Side-chain swaps in a nanobody against a bacterial putative oxidoreductase

The target was a putative oxidoreductase from bacteria: MEKMDSNTILITGGANGIGLVLAERFITAGNKVIICGRREDKLAEAKKKIPELHTYKFDVSKEEDRIALYEQVTHEHPDVNVLLNNAGVQRYLQLDEKEPWKNTESEIATNLDAPIHLAMLFTQHFLGREYAAIMNVTSGLSHVPLVVVPVYNATKAGLHSFTLSLRKQLEKHNIEVIEISPPHTNTDLGAPGANTAGVPVEEFADAVMKGLMEGQQEVTYGWSQLTAQASRAERDEIFKQLNADY

The starting nanobody, numbered sequentially along its chain, was: QVQLQESGGGLVQTGGSLRLSCKASGRSFNSLAMAWSRQAPGKQREFVASIEFLPGSTYYSGSVKGRFTVSRDNAKETVYLQMNDLKPEDSAVYYCAAAHLGDLDEDGNYREYWGRGTQVTVSS

Here is the predicted structure of the unmutated complex.
Amino acid sequence: MEKMDSNTILITGGANGIGLVLAERFITAGNKVIICGRREDKLAEAKKKIPELHTYKFDVSKEEDRIALYEQVTHEHPDVNVLLNNAGVQRYLQLDEKEPWKNTESEIATNLDAPIHLAMLFTQHFLGREYAAIMNVTSGLSHVPLVVVPVYNATKAGLHSFTLSLRKQLEKHNIEVIEISPPHTNTDLGAPGANTAGVPVEEFADAVMKGLMEGQQEVTYGWSQLTAQASRAERDEIFKQLNADY
Amino acid sequence: QVQLQESGGGLVQTGGSLRLSCKASGRSFNSLAMAWSRQAPGKQREFVASIEFLPGSTYYSGSVKGRFTVSRDNAKETVYLQMNDLKPEDSAVYYCAAAHLGDLDEDGNYREYWGRGTQVTVSS
């Protein structure tokens, strides 16, 4: 990330999990941070913890909300120059059982439609600026799927592919396009002290800040680094190990 | 479900060492992410160390980094915590925890399984 401070950063899904920890890290680095989310109570809790946050209530799964978010943020914060597409949901799904399509449609809308649409909207605001960036949060599951979350895997694989095209098309406009690929971290941190297995969110957030400072275009860590760098044959073997209990 | 059994706690002098063990059963050990936490009297439970499913990377709290080492033995289905240069502040009940990536609760959060804990007491 060519400019680590003095940015105005919009983070979708910034009221908890990875999004909130990154919001804190960016504020500490000398940036103005705007977050959005669906739940007023979570936004209020985030604001109480970090009073410097600017908060908006929008559901990025809804097209009208994405348009309204863009219009309101660019009007009230015309200096916004960084978009971090972090909002996401992960749903357990057994494909041989009946499930309402609306739940799958909503997952696709949140994880794939929203980052694509917001990238298209904010690109117009970013053209001609001295510096701008778009960051997309993907997953190591983009490369090696966990079979019990099949739609999540598909959306993150799709977003990874979209991010490659976005980067190439926008490089001529001085708009930096960065992928952030978390390892297996719980983005909805449950009860206090309950989520200790795997990669601590603070450890991943520190790795992200370091990777951004070093100018990485794709920030990976632990599991996501393994799967991003793996050969086709290695990915087949990792798939077997990951899904061994299925 | 995962069953966890900690062992290896006890009384040790300041500067001494202990090795804790956590035996796991009920799921393929190779698919478990594992962690150690501790709780001192009157304090909240705190993270100590963890080890990923793959690639097996390890993570430590700042208070134990450089003194404690987490490791796993897949053949014995056991995770270890080697604790060196122990201090009175390390006195606590130590808990083993495990998570399986495919074991989500109704809210989509990863379900964690916990052992009963083992007491570590470091004397002055």

Every structure and binding outcome described here was predicted by computer rather than measured.

1. With P55G in CDR2, the modelled interaction got stronger. Pro55 had rested against the target's Gly222 and Leu226, whereas glycine made no lasting contact. However, the binder's Glu52 settled against target Gly222 and Trp223, perhaps because the loop was freer. In CDR1, Asn30 gained a hydrogen bond to the target's Gln241 backbone, while Ser31 lost one to Asp245. This variant became the parent sequence.

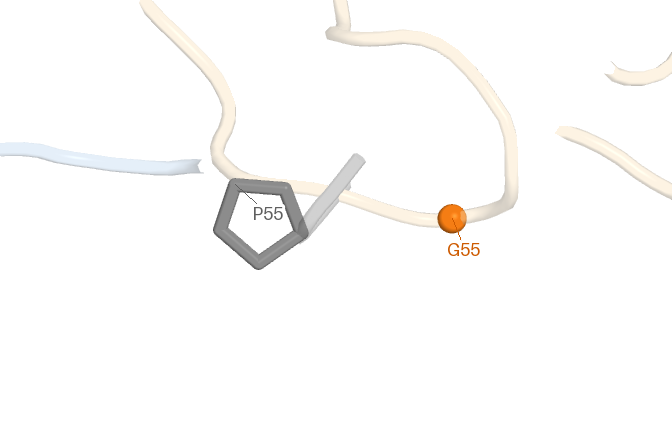
P55G is shown with the old binder laid onto the new pose, the old side chain gray and the new residue orange; target residues, blue in close-ups, are too distant to appear here. Here and below, any dashes link polar atoms that lie close in one sampled model; some don't hold up in repeat predictions, and the text doesn't count them.

2. S31K in CDR1 came out far behind the parent sequence in the prediction. Serine had grazed the target's Leu146 and Leu242, and lysine only brushed Leu242 and Asp245, forming no salt bridge. The bond from binder Asn30 to target Gln241 was among the losses. A long, charged side chain probably suited this spot beside two leucines poorly.

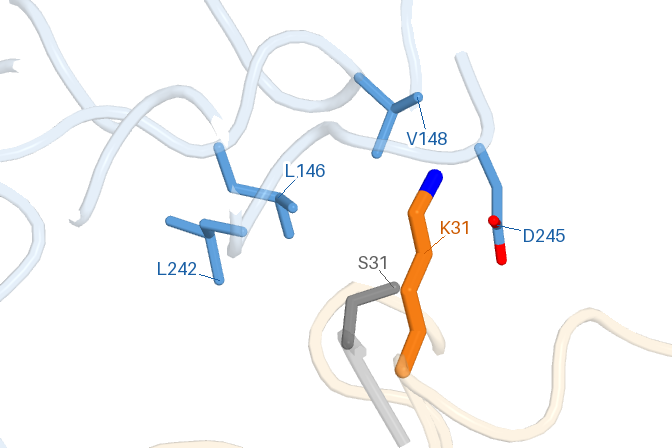
S31K is shown with target Leu146, Val148, Leu242 and Asp245.

3. S50K in CDR2 made the modelled interaction much weaker. Ser50 had hydrogen-bonded to the backbone of target Gly198, and lysine may have been too long for so close an approach. The variant could not be placed reliably on the target, so its contacts remained unknown.

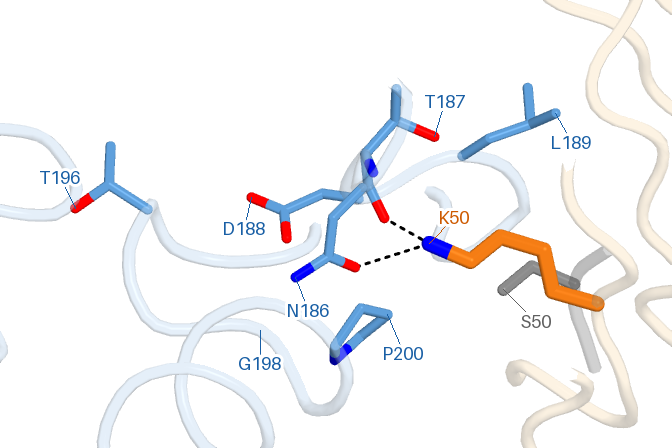
S50K is shown near target Asp188, Thr196, Gly198 and Pro200.

4. Together, S31P and Y59G fell far behind in the prediction, with no dependable binding geometry. In the parent sequence, Ser31 had made only glancing contacts, while Tyr59 in CDR2 had lain against target Val199, Pro200, Glu203 and Tyr221. Losing that ring was a plausible cause, but this variant could not separate the two swaps.

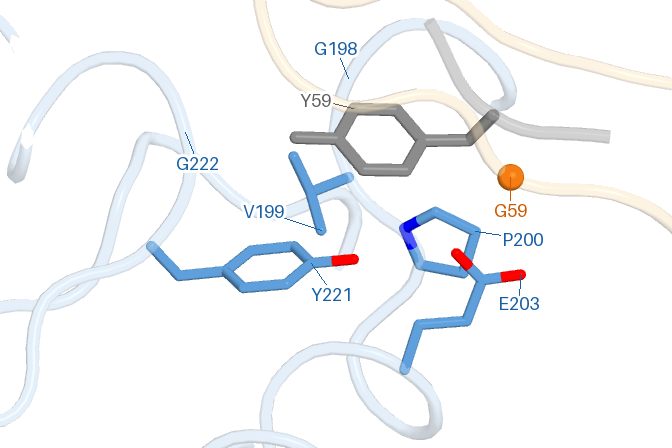
Y59G is shown with target Val199, Pro200, Glu203 and Tyr221.

5. Pairing N30E in CDR1 with F53H in CDR2 weakened the modelled interaction. Glu30 gave up asparagine's hydrogen bond to the target's Gln241 backbone. His53 still met target Trp223 but lost phenylalanine's contact with Leu242. A new salt bridge between binder Arg27 and target Asp245 apparently did not compensate, and either swap could have been responsible.

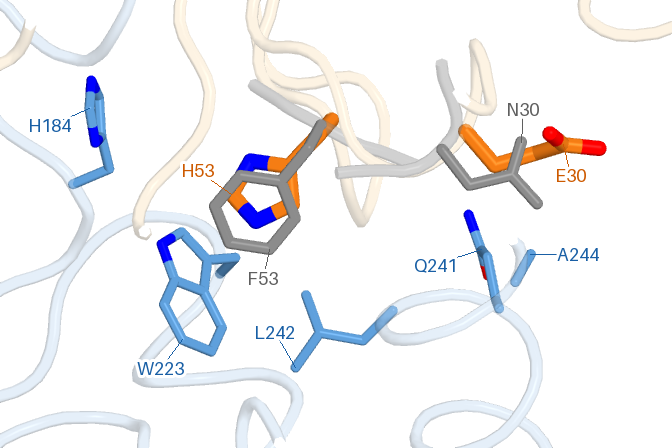
F53H and N30E are shown with target Trp223, Gln241 and Leu242.

6. G102L in CDR3 came out behind in the prediction. Glycine had skimmed the target's Tyr92, Leu146, Val148 and Val149, and leucine pressed against Leu146, Val148 and Asp245. The added hydrophobic contact may have been outweighed by placing a greasy group beside a carboxylate, or by the loss of binder Asn30's bond to target Gln241.

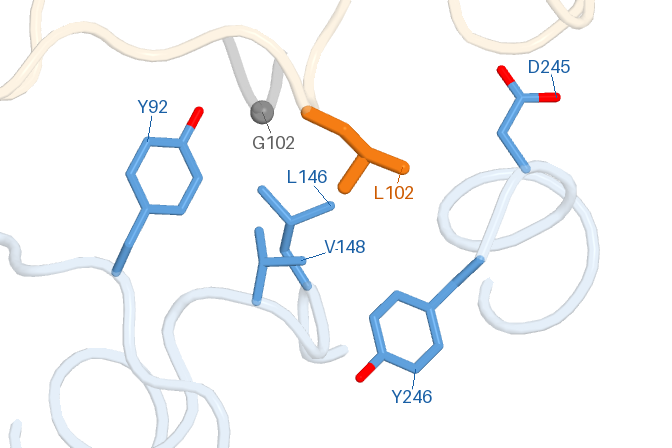
G102L is shown with the old binder laid onto the new pose, beside target Tyr92, Leu146, Val148 and Asp245.

7. L32Y in CDR1 and S50T in CDR2 together strengthened the modelled interaction. Neither leucine nor tyrosine at position 32 touched the target consistently. Thr50 kept serine's hydrogen bond to the target's Gly198 backbone, and binder Glu112 gained one to target Thr196. Threonine's extra methyl may have steadied this region, though neither swap was tested alone. Both entered the parent sequence.

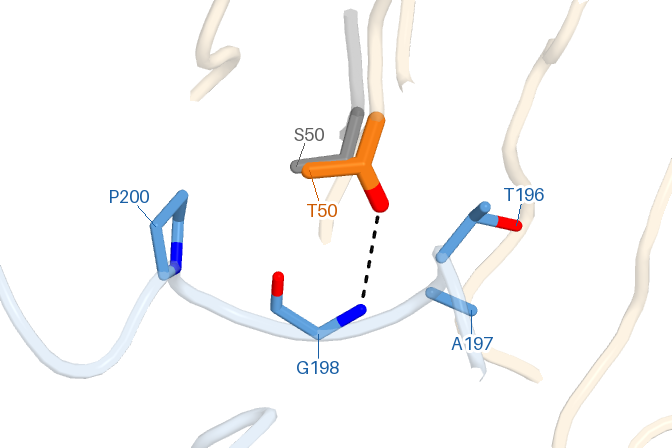
S50T is shown with target Thr196, Ala197, Gly198 and Pro200.

8. L104I in CDR3 left the prediction essentially unchanged. Both isomers leaned on the target's Gln90, suggesting that this contact was insensitive to where the side chain branched. The parent sequence kept leucine.

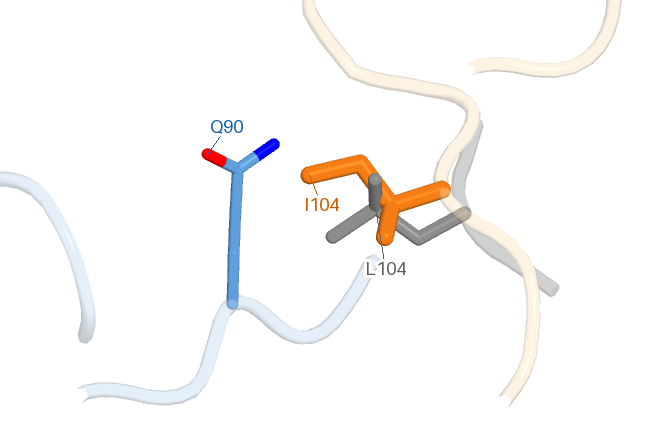
L104I is shown beside target Gln90.

9. With Y59G alone, the modelled interaction got much weaker. Tyrosine's broad contact with target Val199, Pro200, Glu203 and Tyr221 shrank to a faint touch on Glu203. A new hydrogen bond from binder Glu52 to the target's His184 backbone did not make up for it. This pointed to the ring as a major support, whose removal could also have accounted for variant 4.

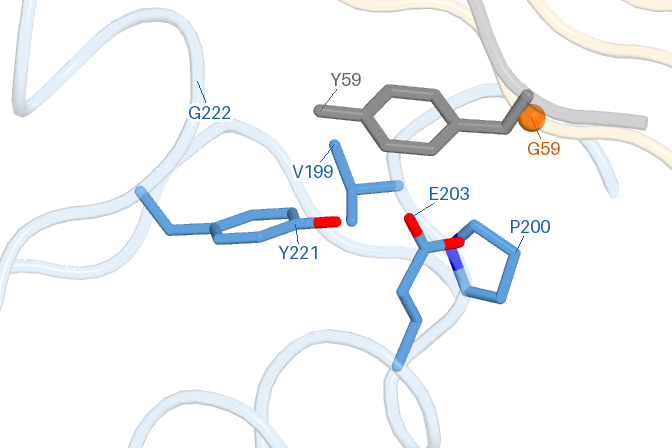
Y59G is shown against target Val199, Pro200, Glu203, Tyr221 and Gly222.

10. The CDR3 pair L101N and L104S finished behind the parent sequence in the prediction. Leu101 had nestled against target Leu146 and His184, with a backbone hydrogen bond to Gln90, whereas Asn101 bonded to Tyr92 and, through its backbone, His184. Ser104 kept little of leucine's contact with target Gln90. The nanobody shifted, and its Ala35 and Phe47 left target Thr196. The new polar contacts seemed a poor trade for the leucines' packing, though each swap's share was unresolved.

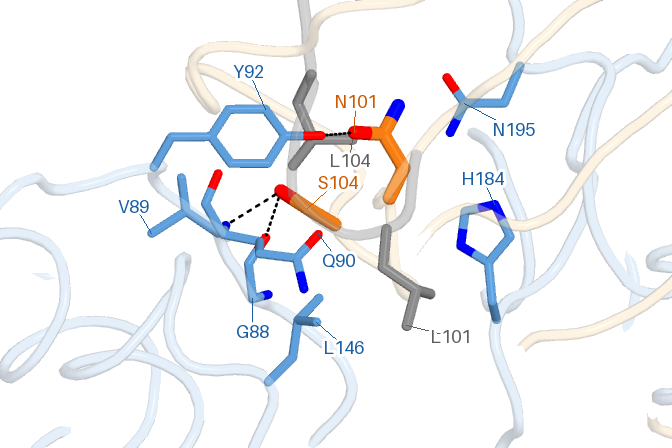
L101N and L104S are shown with target Gln90, Tyr92, Leu146 and His184.

11. Y59F came out about level in the prediction. Phenylalanine covered the same target residues as tyrosine, namely Val199, Pro200, Glu203 and Tyr221, implying that the ring mattered and the hydroxyl added little. Tyrosine stayed in the parent sequence.

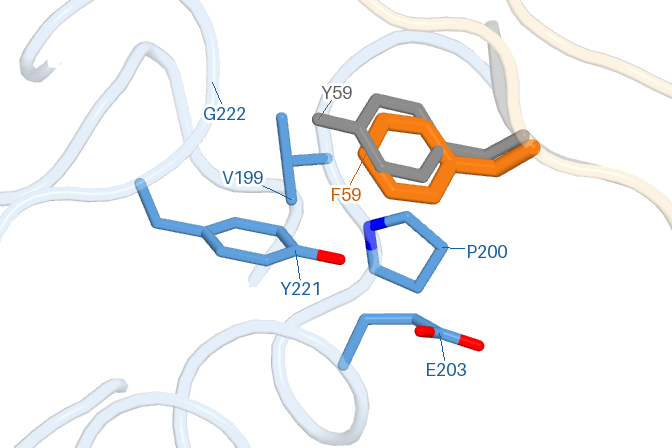
Y59F is shown with target Val199, Pro200, Glu203 and Tyr221.

12. After S31T, the modelled interaction was weaker. Threonine made fuller contact than serine with target Leu146 and Leu242, and binder Ser28 reached target Asp245. These gains did not explain the result, although it matched the other variants in which Ser31 was replaced.

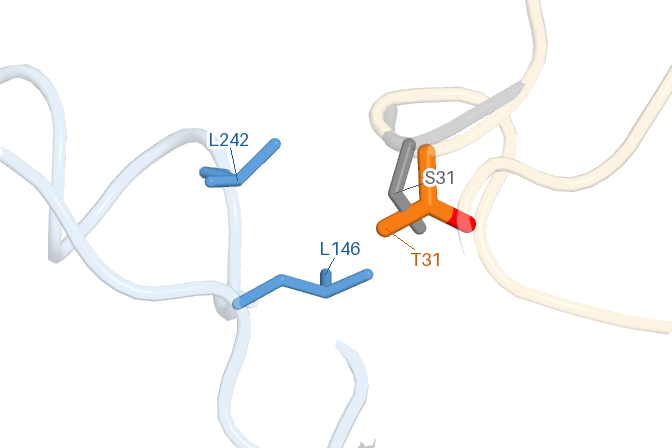
S31T is shown with target Leu146 and Leu242.

13. F53P in CDR2 came out ahead in the prediction. Phenylalanine had contacted the target's His184, Trp223 and Leu242, while proline merely grazed Trp223. Binder Ser31 now sat against target Leu242, and binder Leu101 lost contact with target Leu146. Contacts alone did not account for the gain, but proline may have favored a useful loop shape. This variant became the parent sequence.

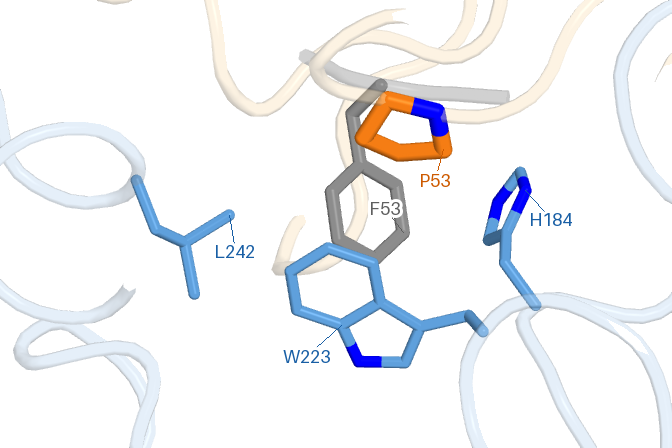
F53P is shown with target His184, Trp223 and Leu242.

14. T50Q left the modelled interaction much weaker. Glutamine lay against target Ala197 and Gly198, but hydrogen-bonded to the backbone of Ala197 instead of Gly198. The binder's Tyr59 lost contact with target Glu203, and its Tyr110 and Glu112 lost hydrogen bonds to target Asn195 and Thr196, respectively. As with lysine, the side chain was probably too long for the site.

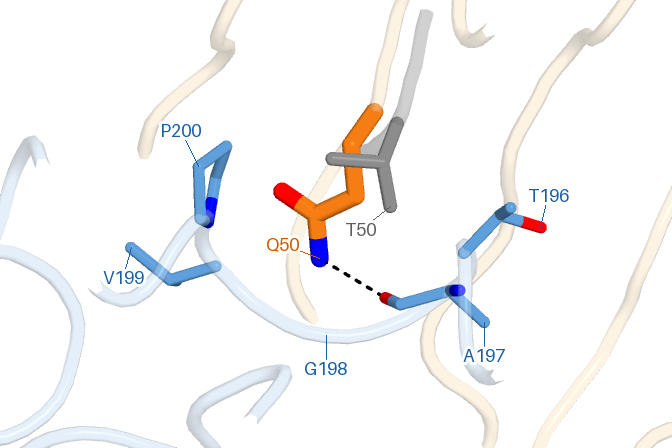
T50Q is shown along target Thr196 to Pro200.

15. A35Y, at the end of CDR1, dropped far behind in the prediction. Alanine's methyl had fitted against target Thr196 and Ala197, whereas tyrosine found no stable contact. Binder Ala33 also lost its contact with target Ala197. Despite some gains elsewhere, the bulky ring seemed to prevent this target loop from seating closely.

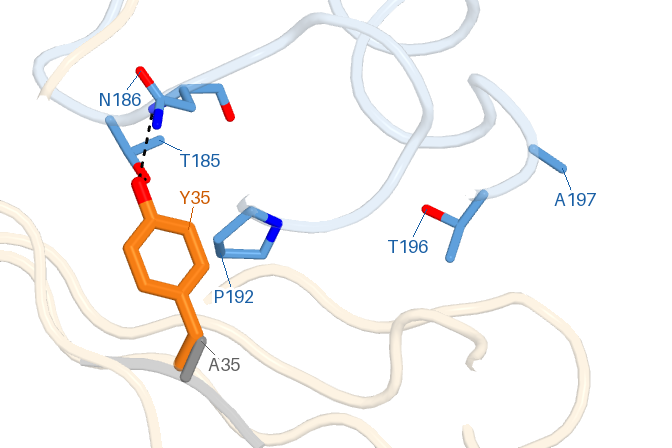
A35Y is shown with target Thr185, Pro192, Thr196 and Ala197.

16. E112M in CDR3 weakened the modelled interaction. Glutamate had hydrogen-bonded to the backbones of target Thr196 and Ala197 and to the Thr196 side chain. Methionine lay along target Asn195, Thr196 and Ala197 without those bonds, and binder Tyr110 lost its backbone bond to Asn195. Packing apparently could not replace a carboxylate that accepted hydrogen bonds from the loop.

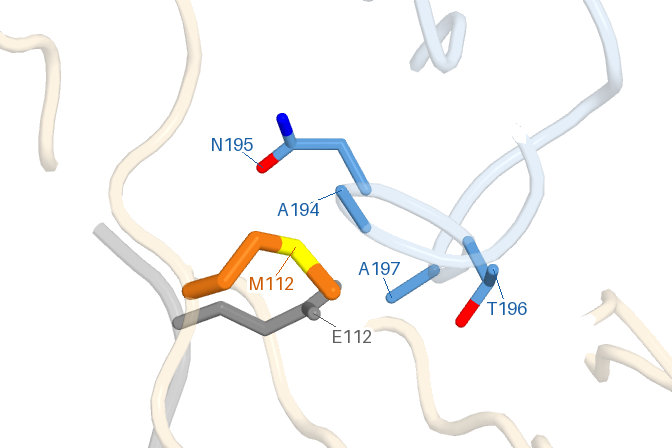
E112M is shown with target Ala194, Asn195, Thr196 and Ala197.

The best design was variant 13, which carried L32Y, S50T, F53P and P55G and came out far ahead of the start in the prediction, with a moderately confident interface. Its sequence was: QVQLQESGGGLVQTGGSLRLSCKASGRSFNSYAMAWSRQAPGKQREFVATIEPLGGSTYYSGSVKGRFTVSRDNAKETVYLQMNDLKPEDSAVYYCAAAHLGDLDEDGNYREYWGRGTQVTVSS

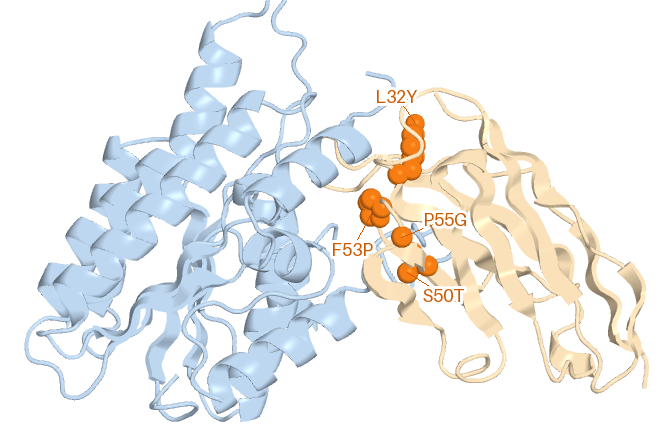
The final complex is shown with the target pale blue, the binder pale orange and the side chains that differ from the start as orange spheres.

The predictions favored a binder fitted closely to the target loop from Asn195 to Pro200. On the binder, that meant a small residue at 35, a short hydroxyl side chain at 50 to reach the target's Gly198 backbone, an aromatic ring at 59, and glutamate at 112 to bond with target Thr196 and Ala197. Bulk at 35, long side chains at 50 and removal of the ring at 59 each carried a large predicted cost, and methionine at 112 a smaller one.

Around that core, the predictions favored keeping the binder's 101 and 104 pair hydrophobic, beside target His184 and Gln90, with glycine rather than leucine at 102. Near the target's Trp223, they preferred proline at binder position 53 and glycine at 55, leaving Glu52 and Leu54 to make the contacts. The best design also kept Asn30 and Ser31 against target Gln241 and Leu242, and lysine at 31 was particularly disfavored. Enlarging a side chain for extra contact, as at 31 and 102, did not improve predicted binding.